Side-chain substitutions in a minibinder against a Deinococcus FlgD Ig-like domain

The starting design is a 79-residue minibinder that lies along a strand of its target, an FlgD Ig-like domain-containing protein from Deinococcus. Its first strand pairs with the target's backbone, and its first helix rests on the adjoining sheet. All structures here are predicted, and the binding outcomes are computed from their interfaces rather than measured.

Target sequence: MRRAALLFPLLLSGAPSHAPVQLFLPGALTATQPRVTLRVKGLETPGRSLTTGLCQVRYTVFDRQGRALIGYPNRSTLCAEVGLGMNTVRGTWGAFTLDLSPVRAAKLPAGTYLMTAHIQAQDWGNRLTLVSNTAALRVP

Starting design: SPDEEAAALHVLINAEVKKALPGIPFALSLIVNEDSGKIYVNLVLDDPKVEVSDERIQAIQEKLKEKFDEDITMQKVPN

Structure prediction before any mutation:
Amino acid sequence: MRRAALLFPLLLSGAPSHAPVQLFLPGALTATQPRVTLRVKGLETPGRSLTTGLCQVRYTVFDRQGRALIGYPNRSTLCAEVGLGMNTVRGTWGAFTLDLSPVRAAKLPAGTYLMTAHIQAQDWGNRLTLVSNTAALRVP
Amino acid sequence: SPDEEAAALHVLINAEVKKALPGIPFALSLIVNEDSGKIYVNLVLDDPKVEVSDERIQAIQEKLKEKFDEDITMQKVPN
């Protein structure tokens, strides 16, 4: 076992040495889709549980130049106070559903945009921000 | 917010990795430990037959650390 922090695992405040999960969006999306599945792949052995919430599973839409145009949920969004778990066990898959109706409501000009999903999660006081791959989002 | 900042950083990092791996399709994700400041960059190659050496990954990692002044670790993740 590689233990660069062998004698200090307890001193690492429980922080992972590697990423606990990988987030995946489909590489190509259209804004006419009502929802998109954000897939979560566990990468740890042994695993643990990460906690997030409904308002903490979010996405951002960018223009082709990388300027953020839409973030959802936002500060005005009402979310039920529900804890959500992610299993980090290697080989485990989870999923979240992302509502794209705010993208359609924004009435963006037709074209290709960029979208990333991101989750604020925690594990026993370790706060993590998880960011997916960037998807191409077509607005017809 | 920290997650919006991480999403914006991901866009910039993705652009740099695209320059460093020209012609190689990939997906890139980011994990930020908000308490330690450590950043993990996960590379998933679209084609599992394509090889990107550990030495090349290390070189990209060092460029990212220098350009963004962040504690970045880059790794390959199986598709």
């Amino acid at each position: 076992m590689r233990r660069a922090a062998l004698l200090f695992p307890l001193l690492l405040s429980g922080a992972p040495s590697h990423a606990p999960v990988q987030l995946f969006l489909p590489g190509a999306l259209t804004a006419t889709q009502p929802r998109v599945t954000l897939r979560v792949k566990g990468l740890e052995t042994p695993g643990r549980s990460l906690t997030t919430g409904l308002c903490q599973v979010r996405y951002t839409v960018f223009d082709r130049q990388g300027r953020a145009l839409i973030g959802y949920p936002n500060r005005s969004t009402l979310c039920a106070e529900v804890g959500l778990g992610m299993n980090t066990v290697r080989g485990t898959w989870g999923a979240f559903t992302l509502d794209l109706s705010p993208v359609r409501a924004a009435k963006l000009p037709a074209g290709t945009y960029l979208m990333t999903a991101h989750i604020q999660a925690q594990d026993w006081g370790n706060r993590l921000t998880l960011v997916s791959n960037t998807a191409a989002l077509r607005v017809p | 917010s920290p997650d919006e900042e991480a999403a914006a950083l991901h866009v910039l990092i993705n652009a740099e990795v695209k320059k460093a791996l020209p012609g190689i399709p990939f997906a890139l994700s980011l994990i930020v430990n908000e308490d330690s400041g450590k950043i993990y960059v996960n590379l998933v190659l679209d084609d599992p037959k394509v090889e990107v050496s550990d030495e090349r990954i290390q070189a990209i990692q060092e460029k990212l650390k220098e350009k963004f002044d962040e504690d970045i670790t880059m790794q390959k993740v199986p598709n």

Binder residues Leu30, Val32 and Glu34 form backbone hydrogen bonds with target Val131, Thr129 and Arg127, respectively. On the binder's helix, Asp3 and Glu4 form salt bridges with target Arg58, while Ala6, Ala7, His10 and Val11 rest against target Thr129, His118, Val131 and Phe62. Binder Asp35 pairs with the charge of target Arg127, and the later strands approach target His18.

One would expect the Asn42Tyr mutant to bind about as tightly as the starting design. In the binder's second strand, asparagine only grazes target Ala19 and Gln22, whereas tyrosine lies against target His18 and Ala19 and hydrogen-bonds to the Ala19 backbone. Binder Val77 meanwhile loses target Leu43, so the gains may be offset. The starting design remains the current lead.

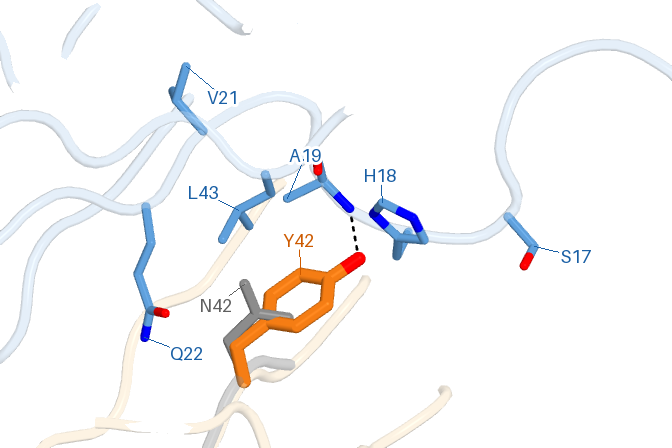
Asn42Tyr, with the old side chain in gray, the new one in orange, and target residues including His18, Ala19 and Gln22 in blue. Each close-up shows one of several predicted models, with close polar atoms joined by dashes; the description keeps to bonds found in a majority of the models.

The prediction is that Ala27Asn leaves binding essentially unchanged. Alanine, in the binder's first strand, scarcely reaches target Asn133, while asparagine settles against both Asn133 and Phe24 of the target. A short polar amide may gain little from lying beside an aromatic ring, and the substitution is not kept.

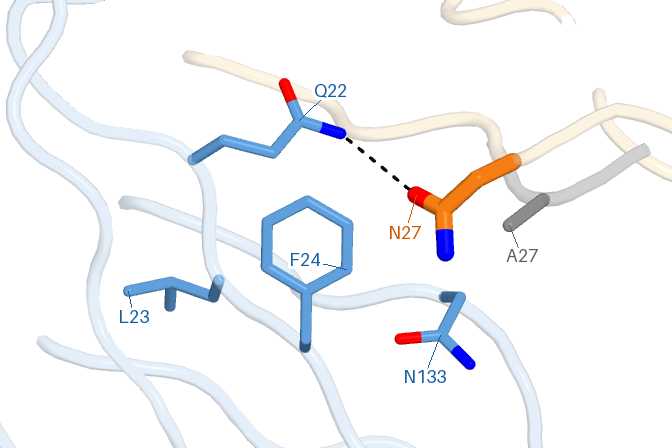
Ala27Asn beside target Phe24 and Asn133.

With Asp3Asn on the binder, predicted affinity falls far below that of the current lead. The helix aspartate forms a salt bridge with target Arg58 and a hydrogen bond with target His118. Asparagine loses both and bonds to target Gln120 instead, and the neighbouring bridge from binder Glu4 to Arg58 also disappears. Since the two side chains are nearly the same size, the missing negative charge is the likely cause.

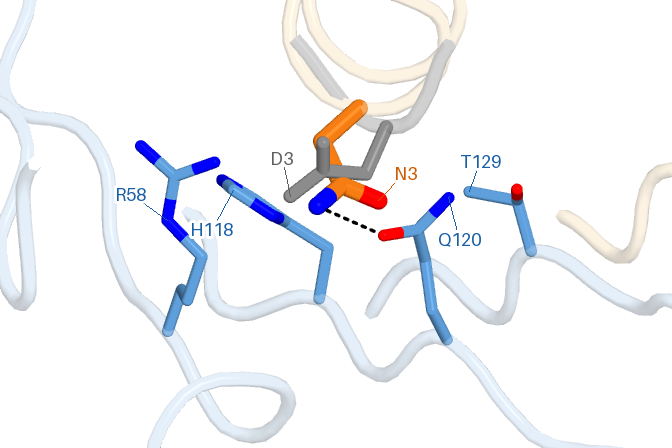
Asp3Asn among target Arg58, His118 and Gln120.

Introducing Lys65Gln brings no appreciable shift in modelled binding. Neither side chain makes a lasting contact with the target from this position in the binder's second helix, which probably explains the tolerance. Lysine is retained.

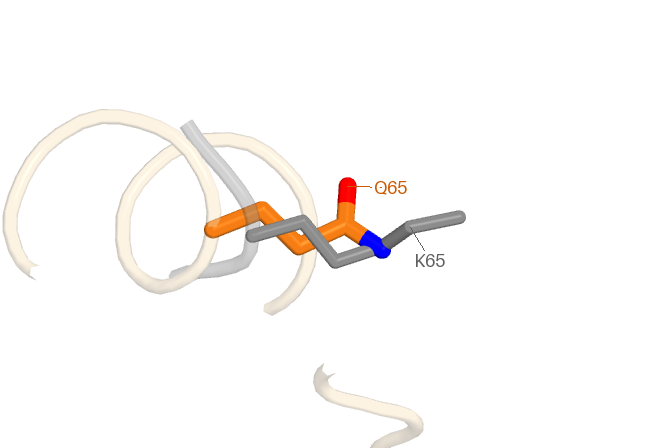
Lys65Gln, with no target residue near enough to be drawn.

Compared with the current lead, the Leu28Tyr mutant is expected to bind far more weakly. Leucine, in the binder's first strand, only brushes target Ser132 and Asn133, and the mutant actually gains a backbone hydrogen bond with Asn133. The contacts do not explain the loss, although the larger ring might fit poorly within the binder's own fold.

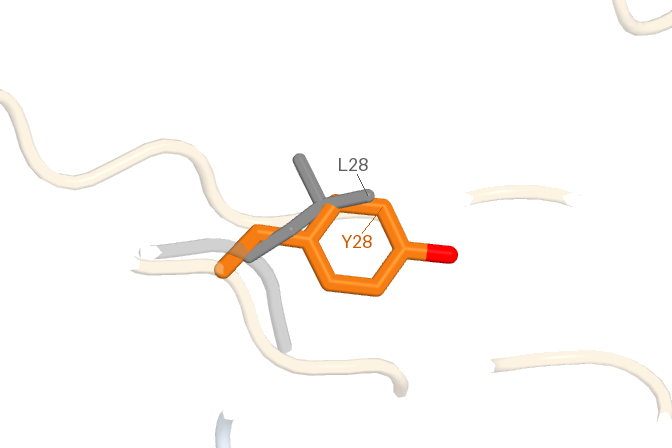
Leu28Tyr, shown without target residues because none lies close enough.

The models suggest that Leu30Tyr greatly weakens binding. In the binder's paired strand, both residues keep the backbone hydrogen bond to target Val131 and rest against it. Elsewhere, binder Ala8 gains contact with target Phe62, and binder Asp35 loses its packing against target Arg127. These modest changes hardly account for the result; one possibility is that a bulky, hydroxyl-bearing ring suits the site less well than an aliphatic chain. Leucine stays.

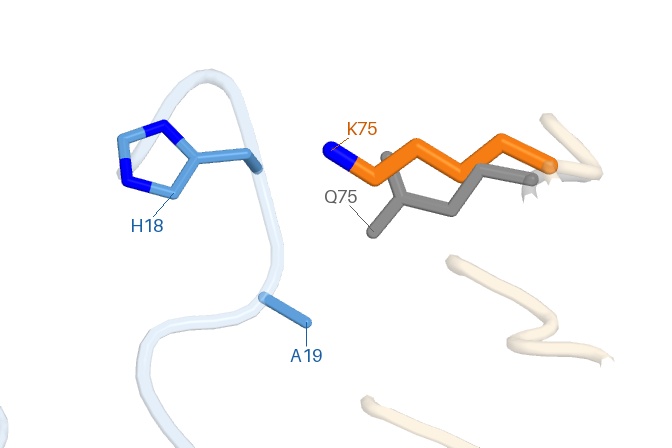
Gln75Lys is shown with target His18 and Ala19.

The Gln75Lys mutant has a computed affinity roughly matching that of the current lead. Glutamine, in the binder's third strand, rests on target His18, which lysine only skims. That contact appears to contribute little, and glutamine is retained.

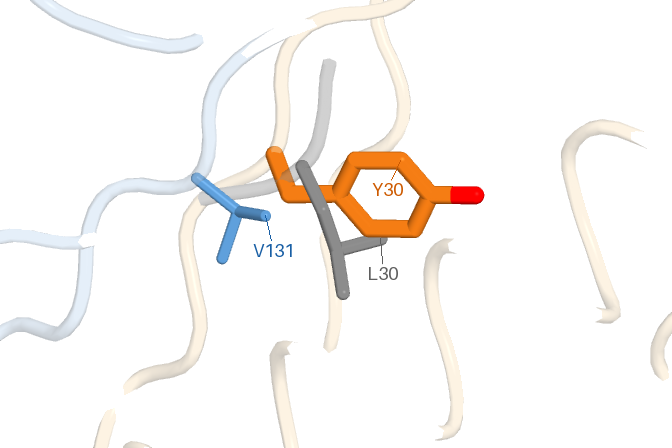
Leu30Tyr next to target Val131.

Introducing Glu34Lys produces a decline in predicted binding. In the loop after the binder's first strand, glutamate lies against target Arg127 and hydrogen-bonds to target Thr129. Lysine preserves the backbone pairing but exchanges the Thr129 bond for one with target Gln120, and it puts a positive charge close to Arg127. Binder Glu4 also loses its bridge to target Arg58, and binder Asp3 its bond to target His118. Repulsion and a loosened helix plausibly both contribute, and the substitution is dropped.

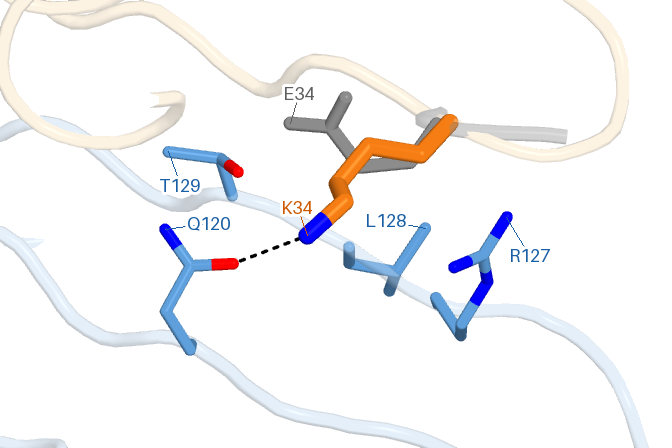
Glu34Lys with target Gln120, Arg127 and Thr129.

One would expect the Glu34His mutant to bind more tightly than the current lead. Histidine keeps glutamate's backbone bond to target Arg127 and its hydrogen bond to target Thr129, while extending its packing from Arg127 to target Leu128 and Thr129. Binder Asn33 gains a hydrogen bond to target Asn126, although binder Asp35 packs less against Arg127. A negative charge therefore seems unnecessary here, and a largely neutral ring may cover more surface without the repulsion that lysine brings. This mutant becomes the current lead.

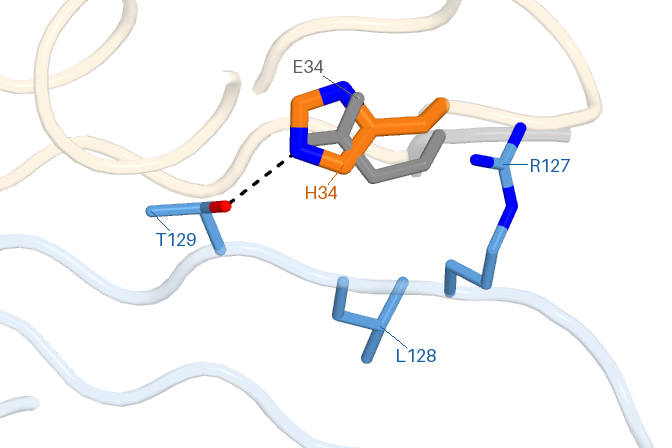
Glu34His alongside target Arg127, Leu128 and Thr129.

The prediction is that Ala6Met weakens binding relative to this new lead. Both helix residues touch target Thr129, but with methionine, binder Asp3 loses its contacts with target His118 and Gln120. Binder Glu4 and Ala7 pick up target Ala68 and Phe62, respectively. The pattern suggests that the longer side chain shifts the helix from its seat, and alanine is kept.

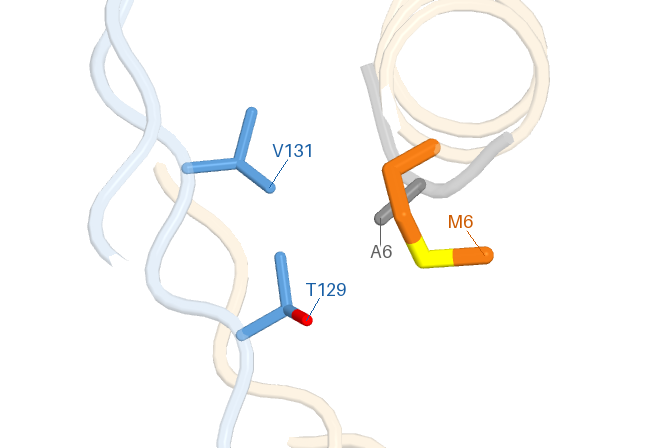
Ala6Met facing target Thr129 and Val131.

With Asn33Gln on the binder, modelled affinity decreases. At the end of the first strand, asparagine lies against target Asn126 and Leu128 and hydrogen-bonds to Asn126. Glutamine keeps Leu128 but leaves Asn126 for target His18, and binder Asp35 loses its bond to the backbone of target Arg127. The extra methylene apparently carries the amide past its partner. The current lead is unchanged.

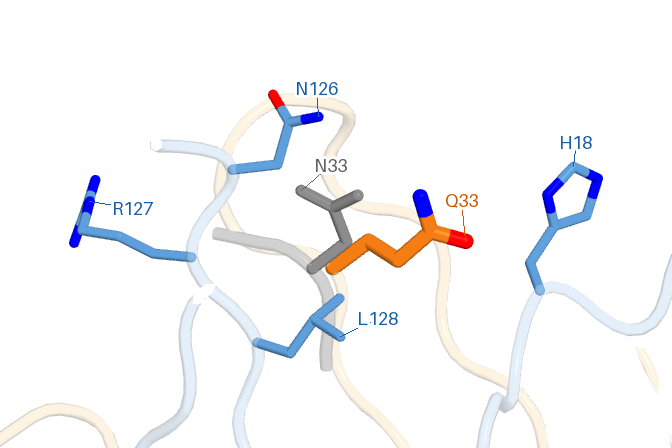
Asn33Gln among target His18, Asn126 and Leu128.

Introducing Ala27Lys yields an improvement in predicted binding. In the current lead, this first-strand alanine touches only target Asn133, whereas lysine also reaches target Phe24. The gain comes despite a lost hydrogen bond between binder His10 and target Thr134. Asparagine reaches the same residues without benefit, so the long hydrocarbon stem of lysine, or its charge, may better suit the aromatic ring, though the two mutants have different backgrounds. Ala27Lys is carried forward with Glu34His.

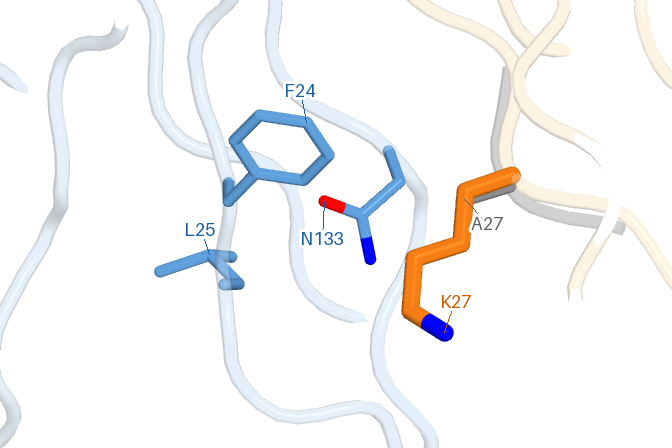
Ala27Lys beside target Phe24, Leu25 and Asn133.

The Asp35Trp mutant would be expected to bind more weakly than the current lead. The binder's loop aspartate holds target Arg127 through a salt bridge and a hydrogen bond to its backbone. Tryptophan gives up both and leans on target Asn126. Hydrogen bonds appear from binder His10 to target Thr134 and from binder Leu28 to target Asn133, but they seem not to replace the charge pair, and aspartate stays.

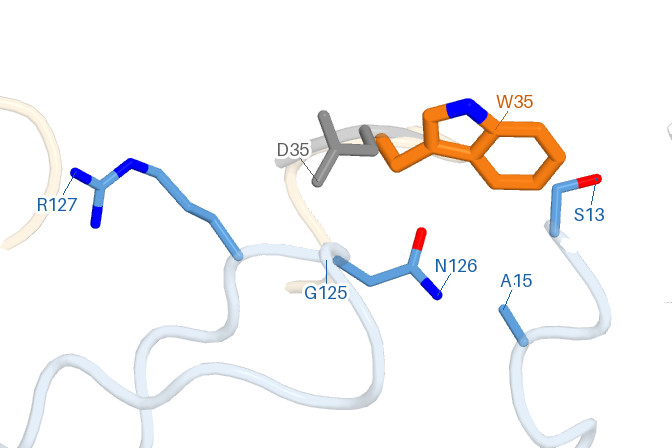
Asp35Trp near target Gly125, Asn126 and Arg127.

The models suggest that Val77Ser leaves binding much as it is. Near the binder's C terminus, valine touches target Leu43, whereas serine hydrogen-bonds to target Gln22. Binder Asn42 loses its own bond to Gln22, so the mutant may simply trade comparable interactions. It is not adopted.

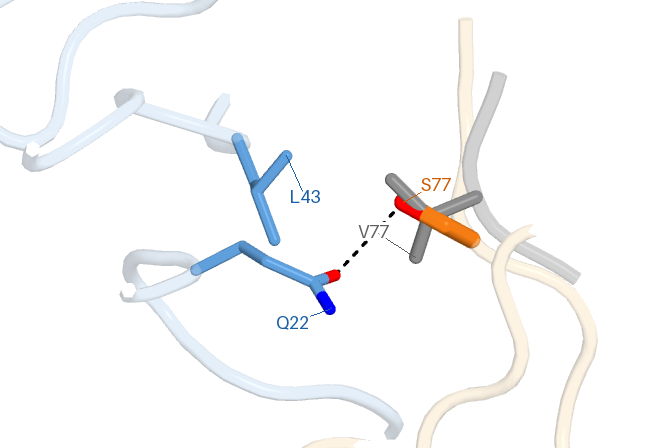
Val77Ser with target Gln22 and Leu43.

With Ser29Thr on the binder, computed affinity rises above that of the current lead. In the first strand, both residues hydrogen-bond to target Gln22 and rest against target Ser132, and binder Asn42 loses its bond to Gln22. These contacts do not explain the gain. Threonine's branched side chain generally favors strands, so it may steady the pairing while preserving the hydroxyl. The substitution joins the current lead.

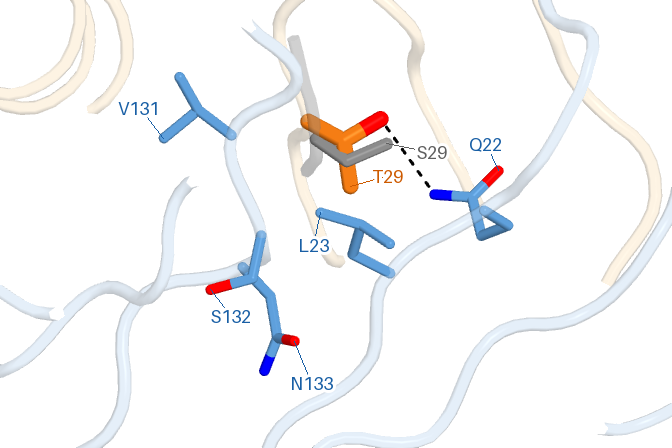
Ser29Thr among target Gln22, Val131 and Ser132.

Introducing Asn79Gln gives no real shift in predicted binding. The binder's terminal residue hydrogen-bonds to target Lys41 through its backbone in either case, so side-chain length probably matters little. Asparagine is retained.

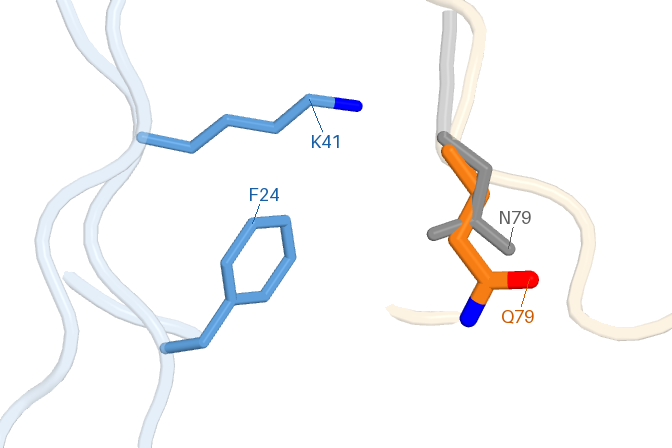
Asn79Gln near target Phe24 and Lys41.

The best design overall is Ala27Lys/Ser29Thr/Glu34His. It is predicted to bind far better than the starting design, and its interface is modelled with confidence.

Final design: SPDEEAAALHVLINAEVKKALPGIPFKLTLIVNHDSGKIYVNLVLDDPKVEVSDERIQAIQEKLKEKFDEDITMQKVPN

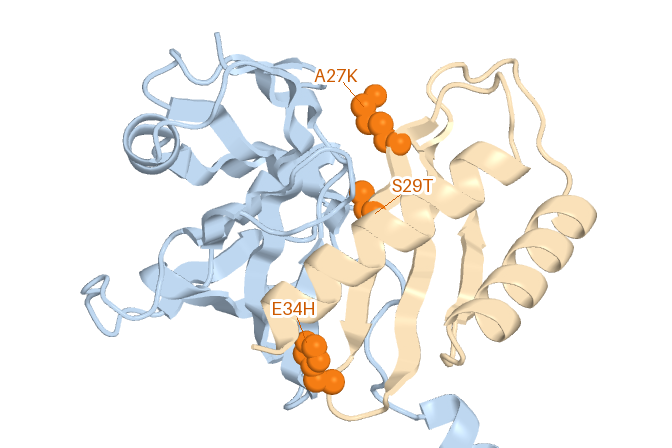
The whole final complex, with the target in pale blue, the binder in pale orange, and the side chains of Lys27, Thr29 and His34 as orange spheres.

Against this target, the predictions favor a binder that pairs its backbone at positions 30, 32 and 34 with the target strand from Arg127 to Val131, and that offers Asp3 and Asp35 to target Arg58 and Arg127. Along the binder's pairing segment, they favor lysine at 27 against target Phe24, threonine at 29 beside target Gln22, a short amide at 33 for target Asn126, and histidine at 34 over target Thr129. The helix fares better with a small residue at 6. The predictions argue against removing either aspartate, lengthening the side chains at 6 or 33, placing lysine at 34, or replacing the leucines at 28 and 30 with tyrosine. Binder positions 42, 65, 75, 77 and 79 tolerate the substitutions tried, with no clear predicted gain.